The target was the bacterial small ribosomal subunit protein bS6.

Target sequence: MAKVTANYEVVYIVDPAQGEESIAAMVAKFKALAEQHGSAVEVEEWGARKLAYPINYKNDGYYVLMTFTSGPEFPKELDRVLGITEGVMRSMIVCKGE

Starting minibinder sequence: SAFHAELLRIVREGLREAKAEGDSKAYSQLSEVERIVKEFVAVEGADVDDFVRKLKKVFGGGTVPVKRVIFQLVSYAESQ

Predicted complex (target, then binder):
Amino acid sequence: MAKVTANYEVVYIVDPAQGEESIAAMVAKFKALAEQHGSAVEVEEWGARKLAYPINYKNDGYYVLMTFTSGPEFPKELDRVLGITEGVMRSMIVCKGE
Amino acid sequence: SAFHAELLRIVREGLREAKAEGDSKAYSQLSEVERIVKEFVAVEGADVDDFVRKLKKVFGGGTVPVKRVIFQLVSYAESQ
Repeated sequence: MAKVTANYEVVYIVDPAQGEESIAAMVAKFKALAEQHGSAVEVEEWGARKLAYPINYKNDGYYVLMTFTSGPEFPKELDRVLGITEGVMRSMIVCKGE
Repeated sequence: SAFHAELLRIVREGLREAKAEGDSKAYSQLSEVERIVKEFVAVEGADVDDFVRKLKKVFGGGTVPVKRVIFQLVSYAESQ
């Protein structure tokens, strides 16, 4: 069966305390991962902001939006990887335009 | 409940920010988000998965501040 592709958006929050270089490395890592498993990868860094509610007793988070096109298995793997990556506080994946 | 009150607080904080910045597009989109939140909190035991689905439908067309508020709502709702 031919692989069905779709457009996805992931937003994730990283702990800003890890510093600019660590944040940039993390963003580059997930971008590269998406480029390996999909296409049309774009990253929009929303920057550090005060959280609407504390996460792990922290009041600030660094927001990143990444969009990509892939088959359905990569978003599942990405969600898993984000969930076990130290410094990633939260993530959410949305499938656009079904 | 404290859960419902926090959901309302999150979206209303977003509305206040959009109004203070004069961002009429974000304000309009967040008004729709608030309607979804109000609908959810009006019914005891309302379906969290349905609430999340409705929020995600607004996400794709949202401006950055709207997407941020939706993400915060979904993250909070699923953490409870």

Every structure here was predicted by computer, and every effect was judged from the modelled interface rather than measured.

## Variant 1: Q72I

In the starting binder, Gln72 on helix 4 rested against the target's Ala52 and hydrogen-bonded to its Tyr63. With Q72I, predicted affinity fell sharply. The binder could no longer be placed reliably, so we can only infer that this position needed a polar partner for Tyr63.

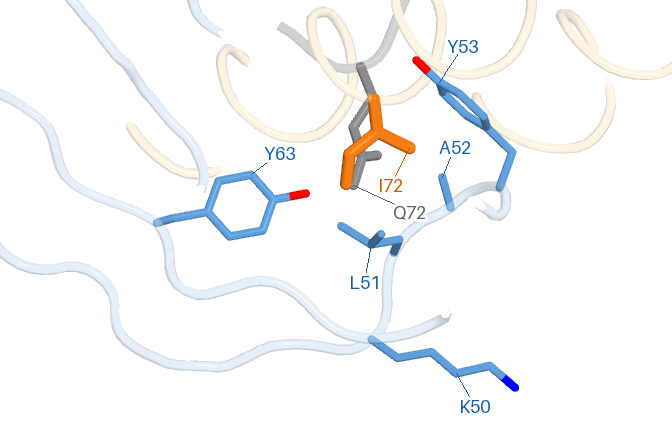
Q72I laid onto the earlier pose, with the old side chain gray, the new one orange, and target residues including Ala52 and Tyr63 blue. Throughout, dashed lines are the polar contacts of just the one model drawn; the text counts only contacts that most of the models share.

## Variant 2: V64A, R68L, F71V

These changes all lay on helix 4. Val64 had touched target Trp46; Arg68, target Trp46, Arg49 and Tyr63; and Phe71, a target patch including Val11, Ile13 and Met92. The combination was predicted to be harmful. Ala64 and Leu68 kept those partners, but Val71 reached only Val11, and binder Gln72 lost its hydrogen bond to Tyr63. No single change could be blamed.

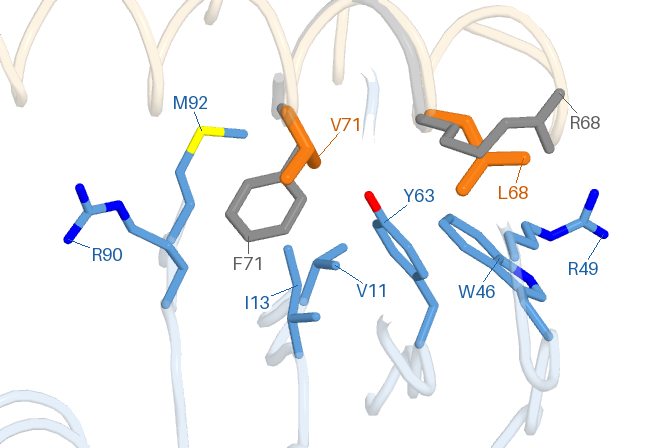
F71V and R68L beside target Val11, Trp46, Arg49 and Tyr63.

## Variant 3: E6L

Over on helix 1, the binder's Glu6 only grazed target Ala52 and Tyr53. Leucine was predicted to be harmless but brought no gain, so it was not kept. It settled against Tyr53, perhaps offsetting contacts that other binder residues lost with that loop.

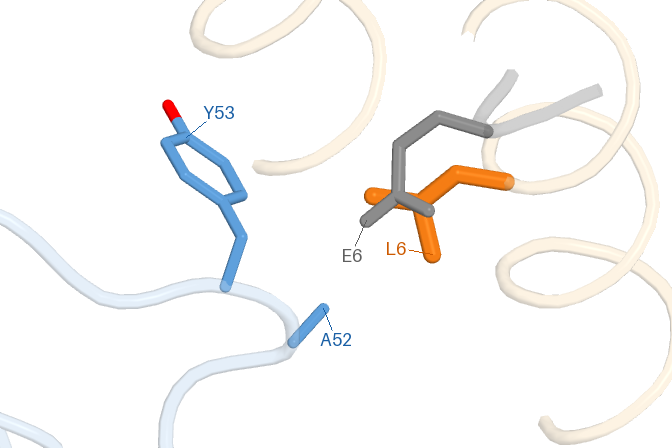
E6L near target Ala52 and Tyr53.

## Variant 4: E6Y, F59K, S75W

Here the peripheral Glu6 changed along with Phe59, which lay on target Glu9, Val11, Met92 and Val94, and Ser75, which hydrogen-bonded to target Tyr53 and Arg90. Predicted affinity fell steeply, and no dependable complex emerged. A charge on that largely hydrophobic patch, or tryptophan's bulk, could have been responsible.

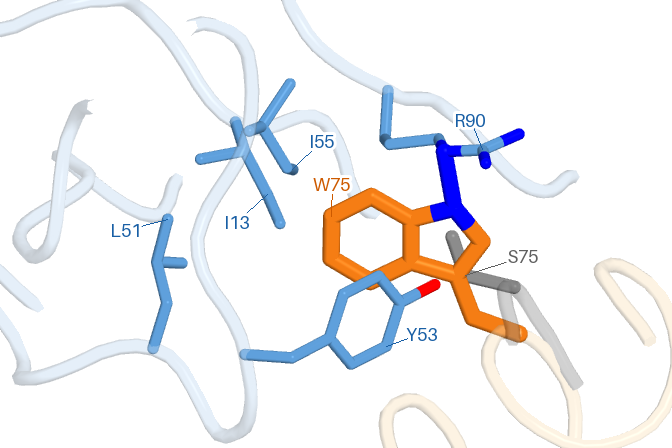
S75W among target Ile13, Tyr53 and Arg90.

## Variant 5: S75M

Now the binder's Ser75 changed alone, giving up the hydroxyl that bonded to target Tyr53 and Arg90. Predicted affinity rose, and this variant became the current lead. Met75 lay against target Ile13 and Arg90, while binder Phe59 picked up target Leu65. A flexible hydrophobic chain probably gained more by covering this surface than serine had through hydrogen bonds.

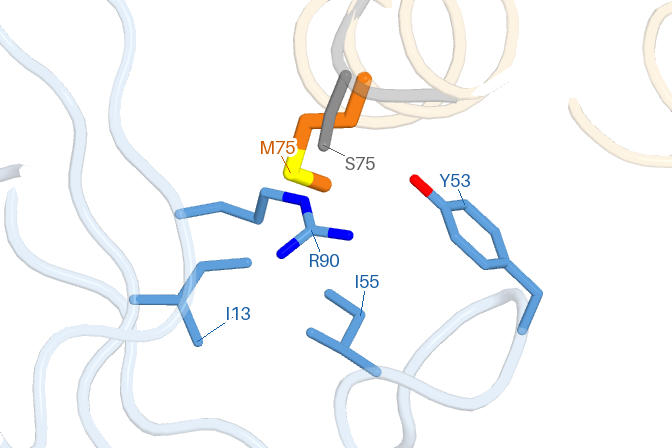
S75M with target Ile13, Tyr53 and Arg90.

## Variant 6: K56E, G60V, F71T

On the binder's helix 3, Lys56 lay across target Met92 and Val94, and Gly60 skimmed target Glu9 and Lys96. Phe71 covered the patch around target Val11. Changing all three was predicted to be very harmful. Val60 met Lys96, but Glu56 kept only Val94, and Thr71 only Val11. Uncovering Met92 from two sides may have contributed.

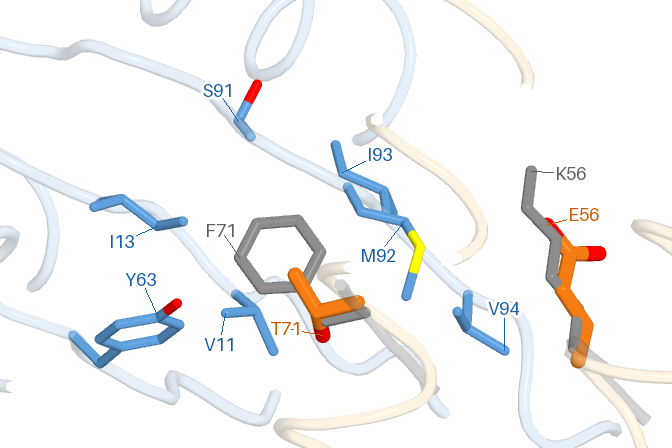
F71T and K56E facing target Val11, Met92 and Val94.

## Variant 7: V52I, R68I, Q72D

The binder's Val52 had no lasting target contact. Its Arg68 touched target Trp46, Tyr63 and the like-charged Arg49, and its Gln72 met target Ala52 and Tyr63. Together the changes were predicted to be helpful, and all three entered the current lead.

Ile68 still touched Trp46 and Arg49, Asp72 preserved the hydrogen bond to Tyr63, and Ile52 stayed off the interface. Relief of charge repulsion plausibly outweighed a lost salt bridge between binder Glu17 and target Arg49, though none of these changes was tested alone.

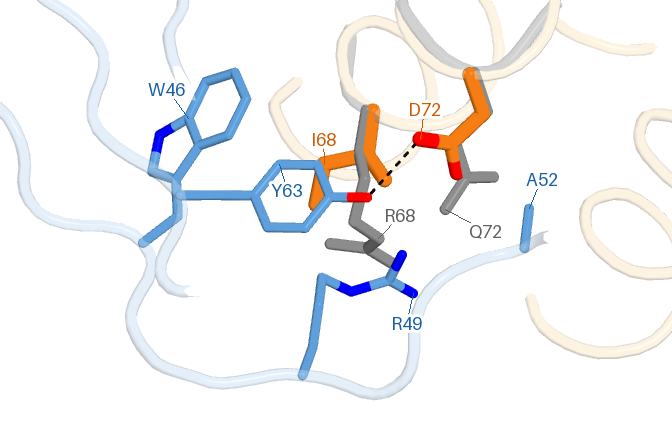
R68I and Q72D alongside target Trp46, Arg49, Ala52 and Tyr63.

## Variant 8: F71S

The ring of binder Phe71 spanned target Val11, Ile13, Tyr63, Arg90, Ser91 and Met92. When serine replaced it, predicted affinity rose, and F71S joined the current lead.

Ser71 touched just Val11 and Met92, but other binder residues gained: Met75 reached Val11, Asp72 leaned onto Tyr63, and Lys56 hydrogen-bonded to the backbone of target Ile93. Although Met75 lost a backbone bond to target Tyr53, removing the ring apparently let its neighbours fit better.

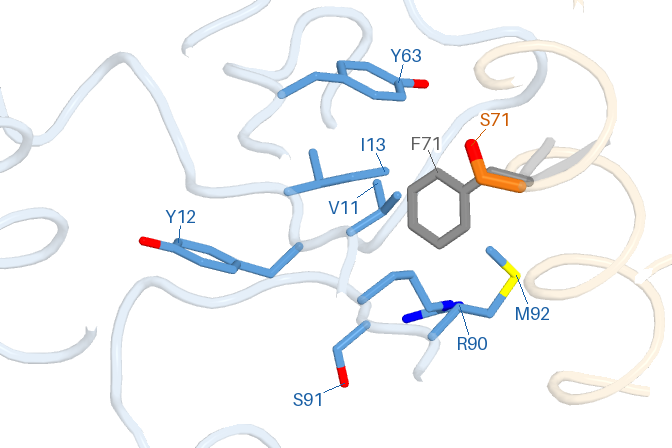
F71S over target Val11, Ile13, Tyr63 and Met92.

## Variant 9: V74F

Val74, on the binder's helix 4, rested on target Met92. Enlarging it to phenylalanine made predicted affinity fall a long way. The ring still touched Met92, but the binder shifted, its Lys56 leaving Met92 and its Phe59 leaving target Leu65. There was probably too little room.

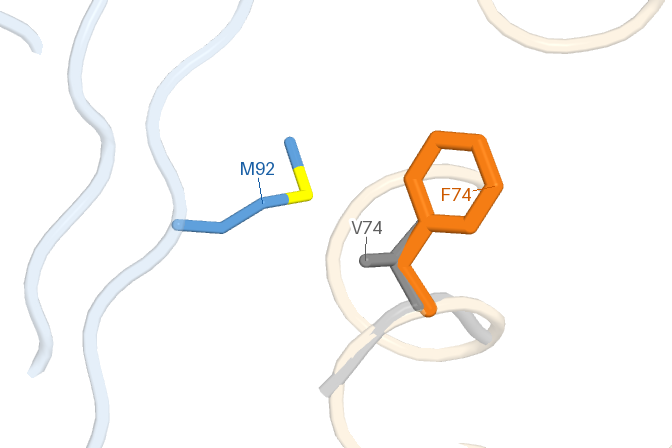
V74F against target Met92.

## Variant 10: A42E, V64T, S71T

In the current lead, Ala42 sat off the interface on helix 2, Val64 touched target Trp46, and Ser71 touched target Val11 and Met92. This trio of changes was predicted to be harmful. Both threonines kept those partners, and Thr64 added a hydrogen bond to target Glu44. However, binder Met75 traded Val11 for target Tyr53, and binder Tyr76 lost its backbone bond to that tyrosine. Branching at position 71 may have disturbed the fit, although it was never tested alone.

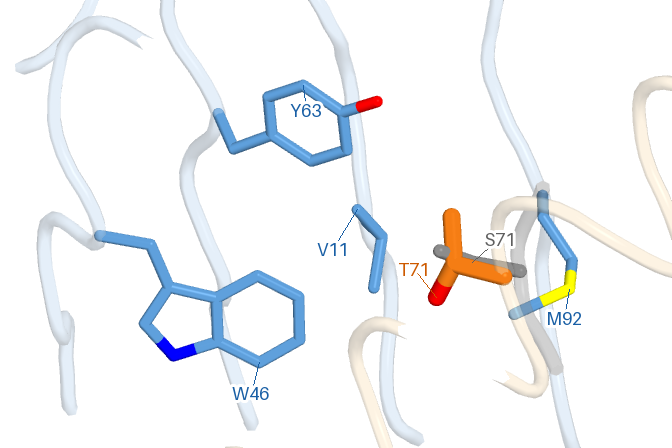
S71T amid target Val11, Trp46, Tyr63 and Met92.

## Variant 11: I68Y

The binder's Ile68 leaned on target Trp46 and Arg49. Tyrosine there was predicted to be strongly harmful. Yet it kept both partners, added target Tyr63 and hydrogen-bonded to the Trp46 backbone. The contacts did not explain this result.

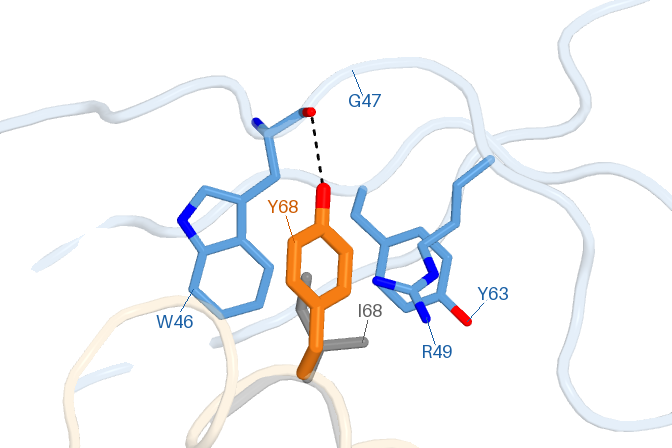
I68Y next to target Trp46, Arg49 and Tyr63.

## Variant 12: R9A, V64A, K67H

Binder Arg9 hydrogen-bonded to the backbone of target Ala52. Val64 and Lys67 both touched target Trp46, and Lys67 formed a salt bridge with target Glu9. With all three replaced, predicted affinity fell heavily. Ala9 lost contact, Ala64 and His67 stayed on Trp46, and His67 met Glu9 through a hydrogen bond. Histidine is mostly neutral, so the missing charge pair was a plausible cause, as was the lost backbone bond.

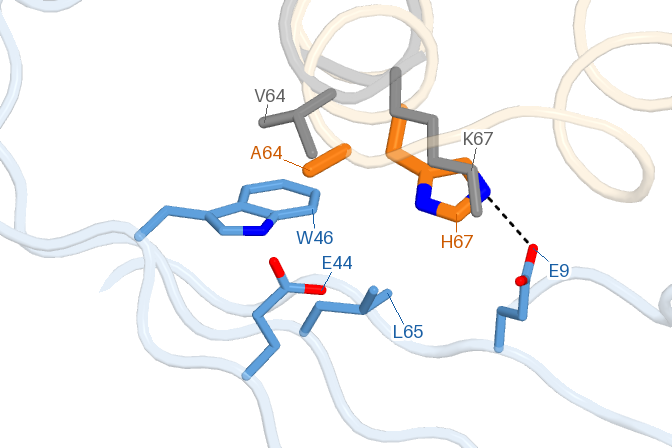
K67H and V64A with target Glu9, Glu44 and Trp46.

## Variant 13: E6I

Back at the rim, binder Glu6 brushed target Ala52 and Tyr53. Isoleucine left predicted affinity essentially unchanged, and the current lead stood. Ile6 made no persistent contact, suggesting, as leucine had, that this position mattered little.

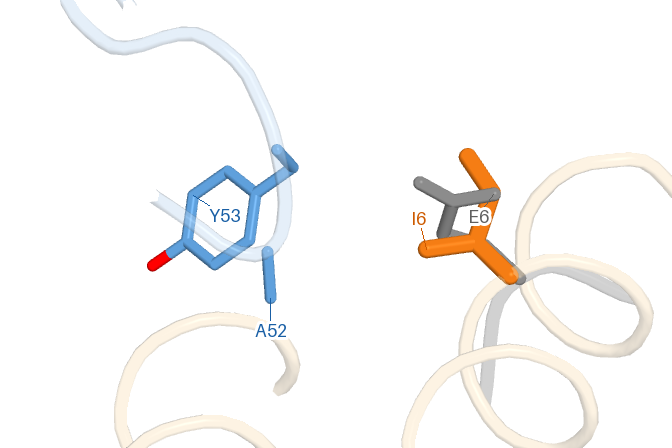
E6I and target Ala52 and Tyr53.

## Variant 14: S71A

This change removed the hydroxyl from binder Ser71, which sat against target Val11 and Met92. It was predicted to be harmless, though without a gain the current lead kept serine. Alanine made the same contacts, so small size, rather than the hydroxyl, seemed to be what counted.

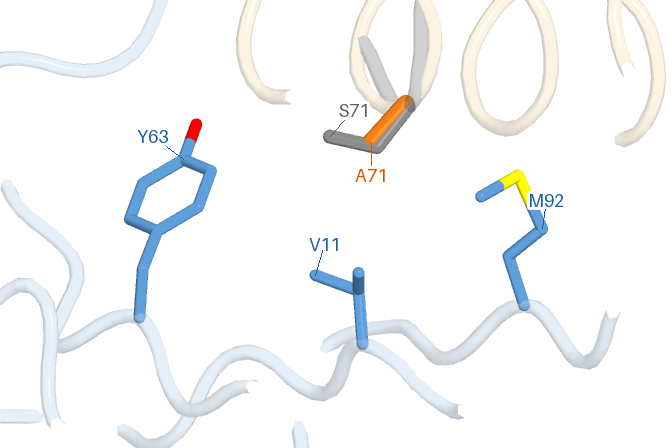
S71A beside target Val11, Tyr63 and Met92.

## Variant 15: M75Y

By now binder Met75 stretched across target Val11, Ile13, Arg90, Ser91 and Met92. With tyrosine, predicted affinity fell sharply. Tyr75 hydrogen-bonded to the Val11 backbone and retained broad contact, but binder Ser71 came away from Val11 and Met92, and binder Lys56 lost its bond to target Ile93. The rigid ring may have propped the surfaces apart.

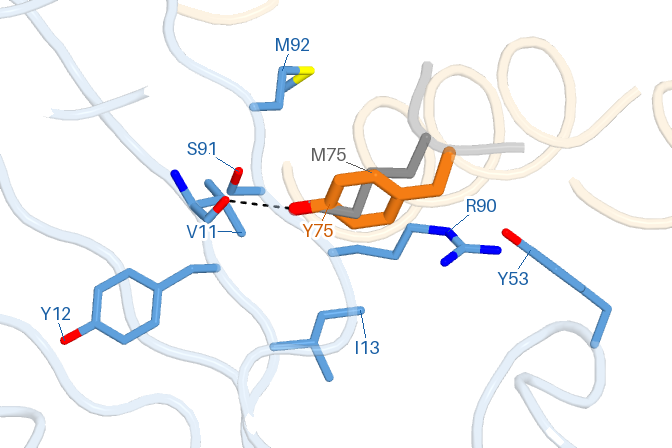
M75Y among target Val11, Ile13, Tyr53, Arg90 and Met92.

## Variant 16: S71F, D72Q, M75S

Three binder positions returned to their starting residues. Ser71 and Met75 had shared the patch around target Val11 and Met92, while Asp72 held target Ala52 and Tyr63. The reversal was predicted to be harmful. Phe71 regained its broad footprint, Gln72 bonded to Tyr63, and Ser75 bonded to target Tyr53 and Arg90. But helix 3 lost its contacts with target Ile93 and Leu65, again suggesting that a small residue at 71 with methionine at 75 seated the binder better.

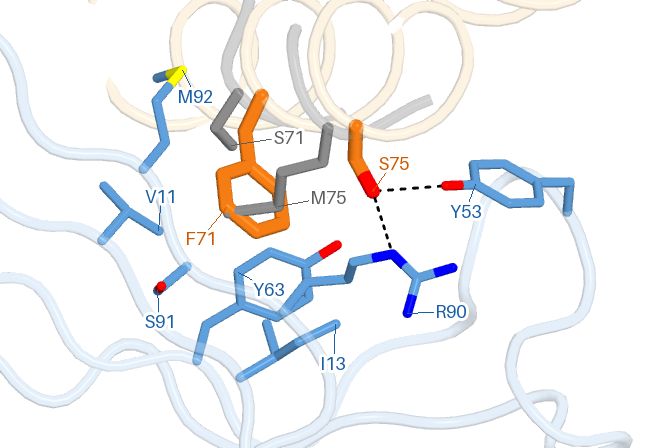
M75S and S71F facing target Val11, Tyr53, Arg90 and Met92.

## What the target wanted

The best design overall was variant 8, which carried V52I, R68I, F71S, Q72D and S75M and had far higher predicted affinity than the start.

Final sequence: SAFHAELLRIVREGLREAKAEGDSKAYSQLSEVERIVKEFVAVEGADVDDFIRKLKKVFGGGTVPVKIVISDLVMYAESQ

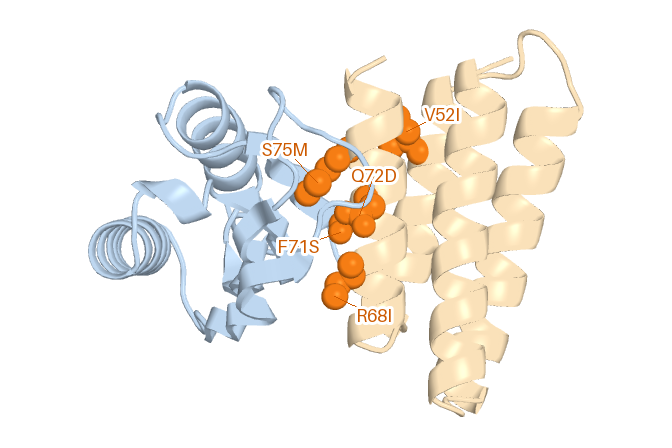
The final complex, with the target pale blue, the binder pale orange, and side chains that differ from the start as orange spheres.

The predictions favored a binder whose helices 3 and 4 fitted closely over the target's strands around Val11, Ile13 and Met92. On the binder, that meant serine or alanine at 71, flexible methionine at 75, compact valine at 74, and a hydrogen-bonding residue at 72 for target Tyr63.

Less certainly, because they were changed only in groups, the predictions favored keeping binder Lys56 and Phe59 on the hydrophobic patch, Val64 on target Trp46, Lys67 opposite target Glu9, and Arg9 by the target's Ala52 loop. Uncharged isoleucine also appeared to suit position 68, beside target Arg49.

The clearest thing to avoid was a new aromatic ring at binder position 68, 74 or 75. Extra contacts from one side chain did not guarantee higher predicted affinity, particularly when its neighbours lost theirs.